# Exploring a nanobody interface with thioredoxin

The target is thioredoxin from Mycoplasmatota, a small protein that reduces disulfide bonds. The site is a patch of loops and helix around its active-site motif, with an exposed tryptophan, several prolines and some charged neighbours.

Target sequence: MLREITEKEYKEQYASTQKGTYLLVFHALWCPPCRNFKHSLEELAEKDGVDIFRIDVDENRQLPGEFGVKNLPTWFIMKDGEVVEKVVGYHPYSELKEFVSKHL

Starting nanobody: QLQLVESGGGLVQAGGSLRLSCTASGSAGSGGWFRQGPGKEREFVASIDGYEDSTYYVDSVKGRFTISRDNAKNTLYLQMNSLKSEDTAVYYCAAFVRVGYSVTRHWGKGTRVTVSS

Predicted structure:
Amino acid sequence: MLREITEKEYKEQYASTQKGTYLLVFHALWCPPCRNFKHSLEELAEKDGVDIFRIDVDENRQLPGEFGVKNLPTWFIMKDGEVVEKVVGYHPYSELKEFVSKHL
Amino acid sequence: QLQLVESGGGLVQAGGSLRLSCTASGSAGSGGWFRQGPGKEREFVASIDGYEDSTYYVDSVKGRFTISRDNAKNTLYLQMNSLKSEDTAVYYCAAFVRVGYSVTRHWGKGTRVTVSS
Repeated sequence: MLREITEKEYKEQYASTQKGTYLLVFHALWCPPCRNFKHSLEELAEKDGVDIFRIDVDENRQLPGEFGVKNLPTWFIMKDGEVVEKVVGYHPYSELKEFVSKHL
Repeated sequence: QLQLVESGGGLVQAGGSLRLSCTASGSAGSGGWFRQGPGKEREFVASIDGYEDSTYYVDSVKGRFTISRDNAKNTLYLQMNSLKSEDTAVYYCAAFVRVGYSVTRHWGKGTRVTVSS
């Protein structure tokens, strides 16, 4: 399931309780590759059932810094609340699935 | 190195208009405006994708602000109409630079806009 959330929601509701592999994705409204990546993320969530959390970096100022986010999109493969992999840049669905499958 | 120079800020009465300009030293196909009001964090205002002419606005400025670009001058504009006191801020131009399959942003130094009641 693909969800747009705040950093407060992530820290309070998901960071300590979300189990298994999930994605944490940082994006912005002005970011064209972020918009392209959303299509890949929607497909991954629908076809593969991967939980995905998106955080807008202009609405959420602290969490991107804590994760060392500079370029957009930047996304993380998370497992049981821990970072497994950091990836910079948009990916089409087939490549995204390949990355994520290594950690399922 | 890409350099961005903003101009057009100043003091204006509520209901008035200002046009901000941002001239880039090199080609900047996409860009935007951000602002930082007193005691607030910098927020997104508007952006334009120079390749598709797609524009995006924060809800609080829709219908009042218009972003545009003059390709011949490498200049980004923000036309601000029907100004309100809450529009008082330092306005920052940003260029959006593609780096592989990602984008980063480069900031101007800012221009102050003060809207008096």

All structures and binding effects here come from computation rather than experiment. Each trial makes replacements in the best design so far, called the reference. Numbering runs sequentially along each chain, not by an antibody scheme, and residues belong to the nanobody unless marked as the target's.

## Tyrosine 101 to asparagine, valine 103 to leucine

Tyr101 rests on target Gly89 and Tyr90, and Val103 on target Trp30, Cys31, Pro33 and Leu72. Their backbones hydrogen-bond to those of target Tyr90 and Leu72, respectively. What happens when both change?

The variant is a poorer predicted binder, so the starting design stays. It cannot be placed reliably on the target, and either replacement could be responsible.

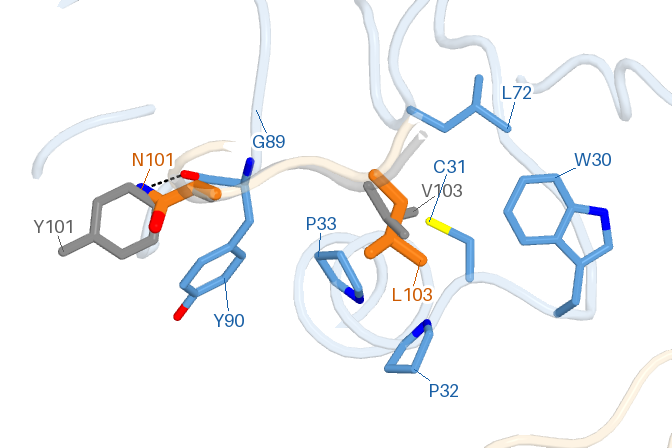
Valine 103 to leucine and tyrosine 101 to asparagine near target Leu72 and Tyr90, with old side chains gray, new ones orange and target residues blue. These views use one predicted model apiece and draw its polar contacts as dashes; the discussion ignores those that don't recur across predictions.

## Serine 102 to glycine

Ser102 hydrogen-bonds to target Asn71. What does removing its side chain do?

This design is expected to be a far weaker binder and is dropped. No dependable binding geometry emerges, perhaps because glycine both removes the hydroxyl and loosens the loop.

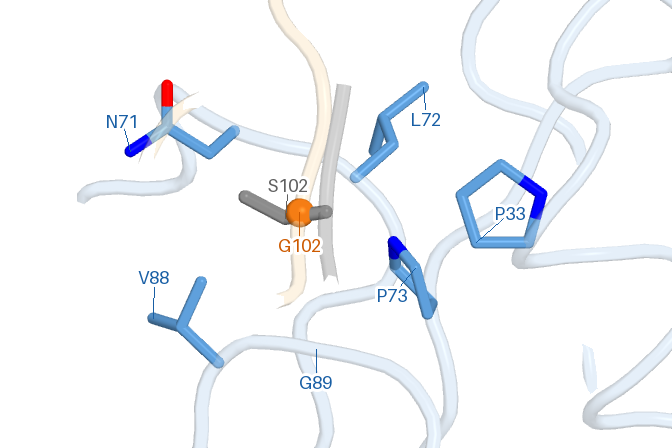
Serine 102 to glycine near target Asn71, Leu72 and Pro73.

## Phenylalanine 96 to leucine, threonine 104 to glutamate

Phe96 lies against target Trp30, while Thr104 grazes target Asn71. How do a smaller hydrophobic group and a new acid fare?

Together they give a better predicted binder, which becomes the reference. Leu96 still meets target Trp30, and Glu104 forms a salt bridge with target Lys70. Among other shifts, Asp49 gains a salt bridge to target Arg35, which Tyr56 leaves. Charge pairing may help, though neither replacement can be credited alone.

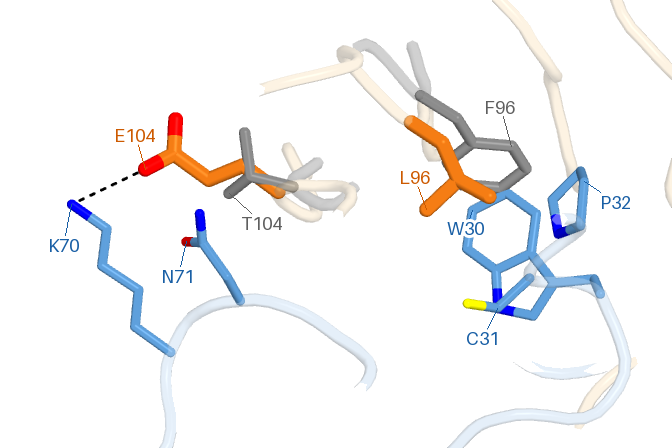
Phenylalanine 96 to leucine and threonine 104 to glutamate near target Trp30 and Lys70.

## Glycine 31 to isoleucine

Gly31 only brushes target Trp30. What comes of adding a branched side chain?

The result is a poorer predicted binder, and the reference stands. Ile31 gains no real contact with the tryptophan, and Glu41 loses its salt bridge to target Arg61. The bulk seems to add nothing useful.

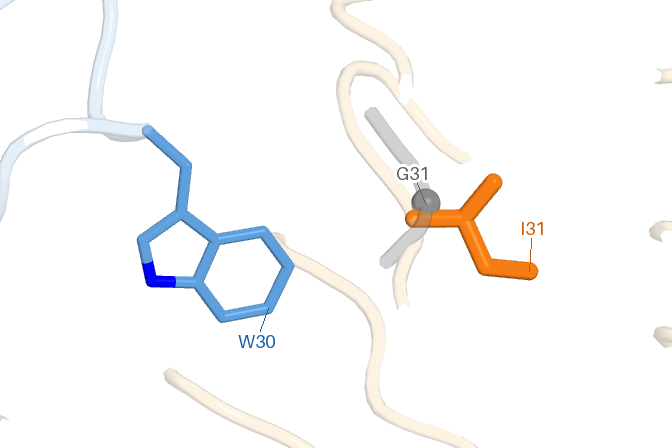
Glycine 31 to isoleucine beside target Trp30.

## Valine 103 to leucine

Val103 sits against target Cys31, Pro33 and Leu72, sharing a backbone hydrogen bond with the last. What does leucine do on its own?

It yields a far poorer predicted binder and is discarded. The complex has no trustworthy arrangement, which suggests that the longer side chain does not fit where the backbones meet.

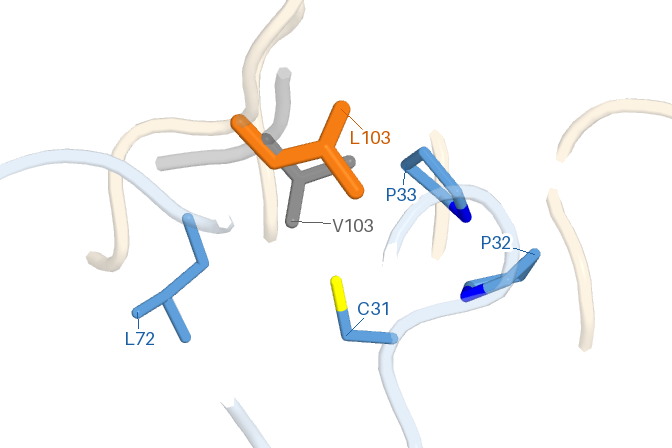
Valine 103 to leucine near target Cys31, Pro33 and Leu72.

## Tyrosine 56 to aspartate, alanine 95 to tyrosine

Tyr56 has only a glancing contact with target Arg35, as does Ala95 with target Trp30. Do an acid and a ring make a difference?

The variant is a comparable predicted binder, so the reference is unchanged. Asp56 finds no lasting partner, and Tyr95 hardly reaches the tryptophan. Gains elsewhere, such as Leu96 meeting target Pro32, may offset losses that include the Asp49 salt bridge.

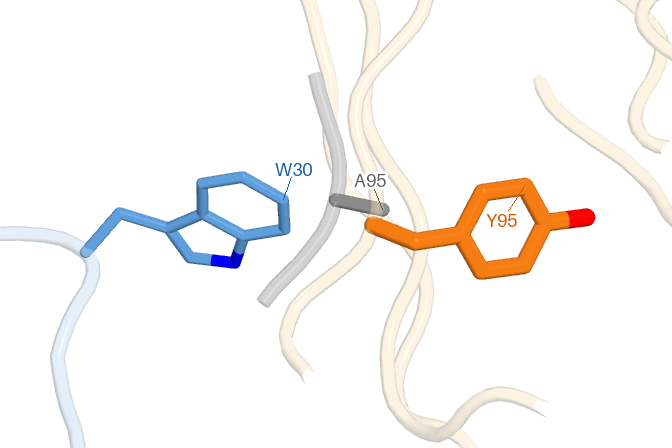
Alanine 95 to tyrosine near target Trp30.

## Glycine 29 to tyrosine

Gly29 makes no consistent contact with the target. What does a large aromatic side chain bring?

The design is expected to be a stronger binder and takes over as the reference. Tyr29 lies on target Pro32 and Tyr56 returns to target Arg35, although Glu41 loses its salt bridge. Aromatic rings pack well against proline, which plausibly explains the gain.

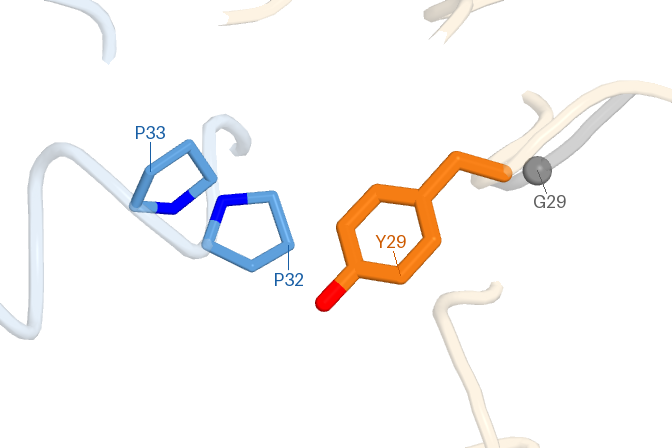
Glycine 29 to tyrosine beside target Pro32 and Pro33.

## Aspartate 49 to glutamate, valine 103 to leucine

Asp49 touches target Pro32 and pairs with target Arg35, while Val103 meets target Cys31, Pro33 and Leu72. What if each grows by one carbon?

A far poorer predicted binder results, and neither replacement is kept. Its position on the target is uncertain. Leu103 alone had the same effect, so this says little about Glu49.

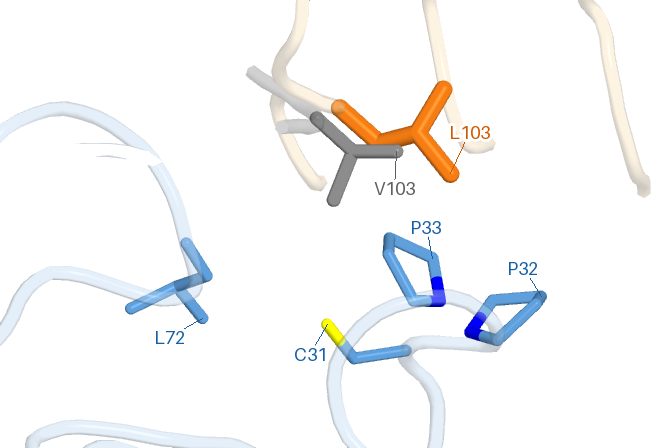
Valine 103 to leucine among target Cys31, Pro32, Pro33 and Leu72.

## Leucine 96 to phenylalanine, tyrosine 101 to asparagine

Leu96 contacts target Trp30 and Cys31, and Tyr101 lies along target Gly89 and Tyr90. What follows from restoring one ring and removing another?

The pair is expected to make a weaker binder and is set aside. Phe96 meets target Trp30, while Asn101 keeps the old contacts and adds a hydrogen bond to the backbone of target Tyr90. However, Tyr29, Phe34 and Ser47 lose contacts, so disturbed packing may be the cost.

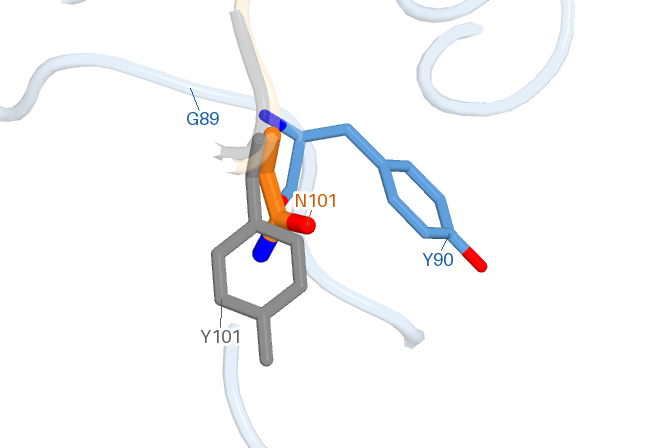
Tyrosine 101 to asparagine beside target Gly89 and Tyr90.

## Valine 97 to threonine, tyrosine 101 to asparagine

Val97 has no regular target partner, and Tyr101 still rests on target Gly89 and Tyr90. How does asparagine fare in this company?

This combination is a better predicted binder and becomes the reference. Thr97 stays out of the interface, while Asn101 again adds its hydrogen bond to the backbone of target Tyr90, now without losses elsewhere. That bond may help, but an effect of Thr97 on the loop cannot be excluded.

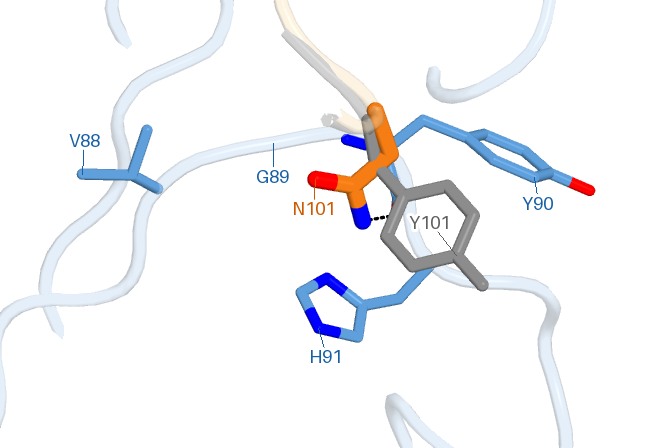
Tyrosine 101 to asparagine alongside target Val88, Gly89, Tyr90 and His91.

## Aspartate 49 to isoleucine, arginine 98 to lysine

Asp49 forms a salt bridge with target Arg35, whereas Arg98 has no persistent target contact. What happens when the acid turns hydrophobic and the base is swapped?

The variant is a far poorer predicted binder and is rejected. Ile49 touches target Pro32, and Lys98 finds no target partner. The missing salt bridge is a likely cause, though this pair cannot establish it.

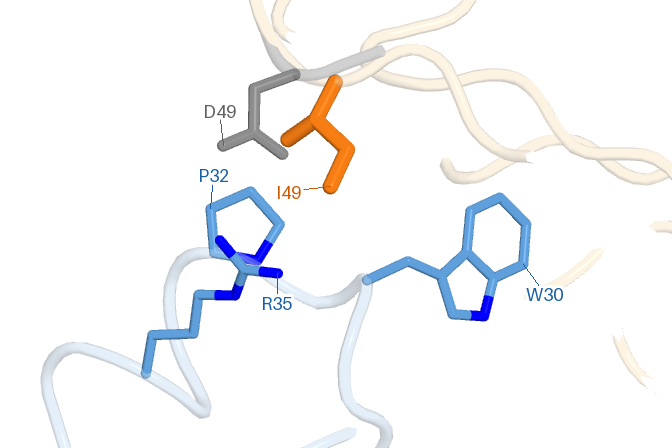
Aspartate 49 to isoleucine near target Trp30, Pro32 and Arg35.

## Aspartate 49 to isoleucine

What if only Asp49, the partner of target Arg35, is replaced?

This too is expected to be a much weaker binder, leaving the reference in place. Ile49 meets target Trp30 and Pro32, but the salt bridge is gone and Tyr56 leaves target Arg35. Hydrophobic contact apparently cannot substitute for the acid.

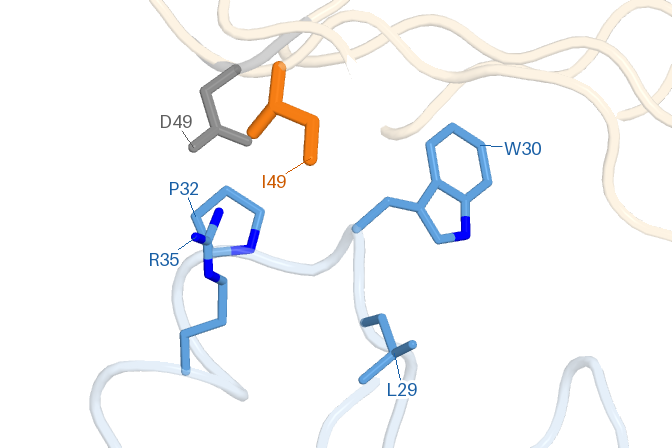
Aspartate 49 to isoleucine near target Leu29, Trp30, Pro32 and Arg35.

## Aspartate 49 to isoleucine, glutamate 52 to threonine

Asp49 pairs with target Arg35, while Glu52 has no stable hold on the target. What does removing both charges do?

It produces a far poorer predicted binder, which is not kept. The nanobody docks differently, with Ile49 on target Ala28 and Trp30, and Thr52 on target Lys70. The acids may help set its orientation.

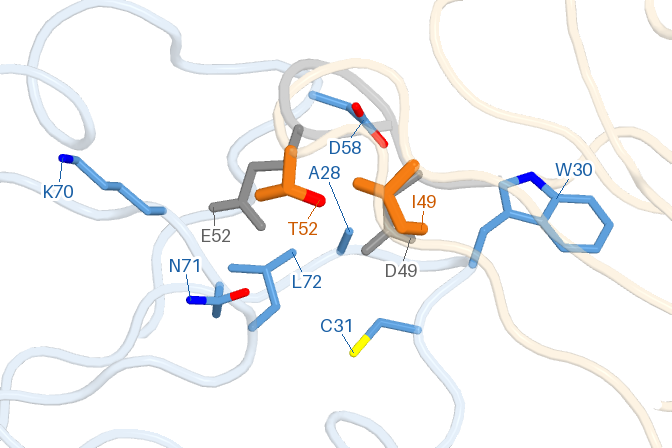
Aspartate 49 to isoleucine and glutamate 52 to threonine near target Ala28, Trp30 and Lys70, with the old binder overlaid on the new pose.

## Aspartate 49 to isoleucine, tyrosine 51 to serine

Tyr51 makes no sustained target contact, unlike nearby Asp49 with its bridge to target Arg35. Does a smaller neighbour change how isoleucine fares?

Again the design is expected to be a far weaker binder, and the reference holds. Ile49 lies against target Trp30 and Pro32, and Ser51 adds no contact. Every Ile49 variant so far points to the lost acid as the probable cause.

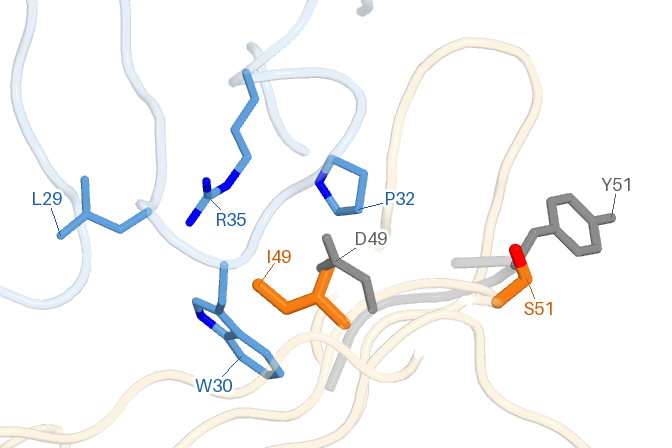
Aspartate 49 to isoleucine and tyrosine 51 to serine, with target Trp30, Pro32 and Arg35.

## Glutamate 104 to tryptophan

In the current reference, Glu104 merely skims target Asn71. How does a large ring do here?

Tryptophan makes a much poorer predicted binder, so glutamate stays. No reliable complex emerges. Crowding or the loss of negative charge near target Lys70 could be responsible, but the contacts do not settle it.

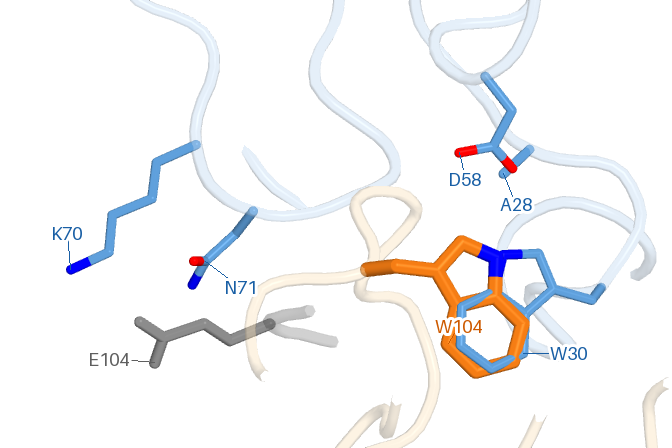
Glutamate 104 to tryptophan, overlaid on the earlier pose near target Lys70 and Asn71.

## Serine 30 to arginine, valine 103 to glutamate

Ser30 lightly touches target Trp30 and Pro32, and Val103 nestles against target Cys31, Pro33 and Leu72. What do charges at both positions do?

The variant is expected to be a far weaker binder and is dropped. Its placement is unresolved. Burying an acid among nonpolar groups is probably costly, though Arg30 may contribute too.

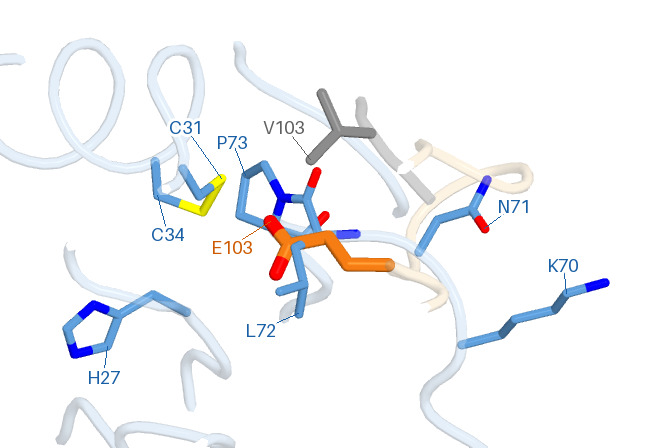
Valine 103 to glutamate, overlaid on the earlier pose near target Cys31 and Leu72.

## Glycine 32 to tyrosine

Gly32 just reaches target Trp30. What happens when this glycine gains a ring?

The outcome is a far poorer predicted binder, and glycine remains. The model finds no convincing way to dock it. There may be too little room, or the backbone may need glycine's flexibility.

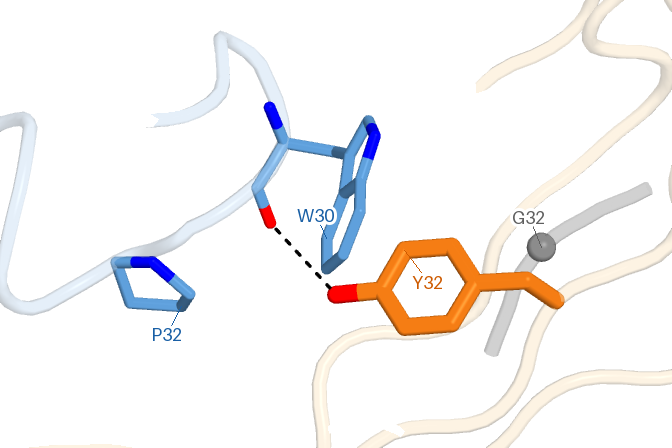
Glycine 32 to tyrosine near target Trp30 and Pro32.

## Serine 30 to tyrosine, alanine 95 to phenylalanine

Ser30 and Ala95 both graze target Trp30, and Ser30 also brushes target Pro32. How does the site take two added rings?

This design is expected to be a much weaker binder and is not adopted. Tyr30 settles on both target residues, while Phe95 stays marginal. Tyr29 loses target Pro32, Val103 loses target Cys31, and the Asp49 salt bridge breaks. The new packing may displace more useful interactions.

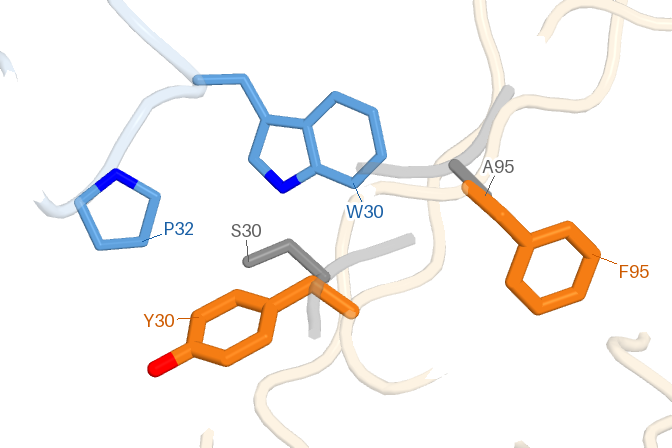
Serine 30 to tyrosine and alanine 95 to phenylalanine near target Trp30 and Pro32.

## What this target wants

The overall best design is a far better predicted binder than the start. It carries glycine 29 to tyrosine, phenylalanine 96 to leucine, valine 97 to threonine, tyrosine 101 to asparagine and threonine 104 to glutamate.

Final sequence: QLQLVESGGGLVQAGGSLRLSCTASGSAYSGGWFRQGPGKEREFVASIDGYEDSTYYVDSVKGRFTISRDNAKNTLYLQMNSLKSEDTAVYYCAALTRVGNSVERHWGKGTRVTVSS

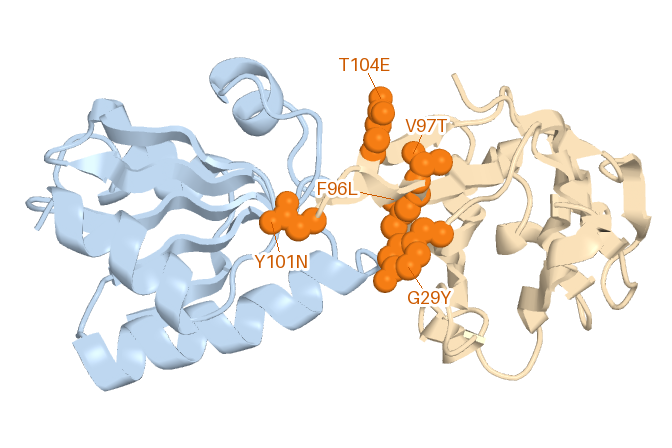
The final complex, with the target pale blue, the binder pale orange and side chains that differ from the start as orange spheres.

The predictions favor a loop that bonds backbone to backbone with target Tyr90 and Leu72, through positions 101 and 103. They prefer compact valine at 103, and serine at 102 to hydrogen-bond with target Asn71. Outside that loop, they favor an aromatic ring at 29 against target Pro32 and aspartate at 49 opposite target Arg35.

In the final model, Phe34, Ser47, Ala94 and Leu96 surround target Trp30, and Arg105 pairs with target Asp58. Leu96, Thr97, Asn101 and Glu104 arrived in pairs, so their individual contributions remain uncertain.

The predictions argue against leucine at 103, and probably a charge there, as well as glycine at 102, isoleucine at 49 and tryptophan at 104. They also discourage bulk at positions 30 to 32: every variant that enlarged one of these neighbours of target Trp30 is a poorer predicted binder.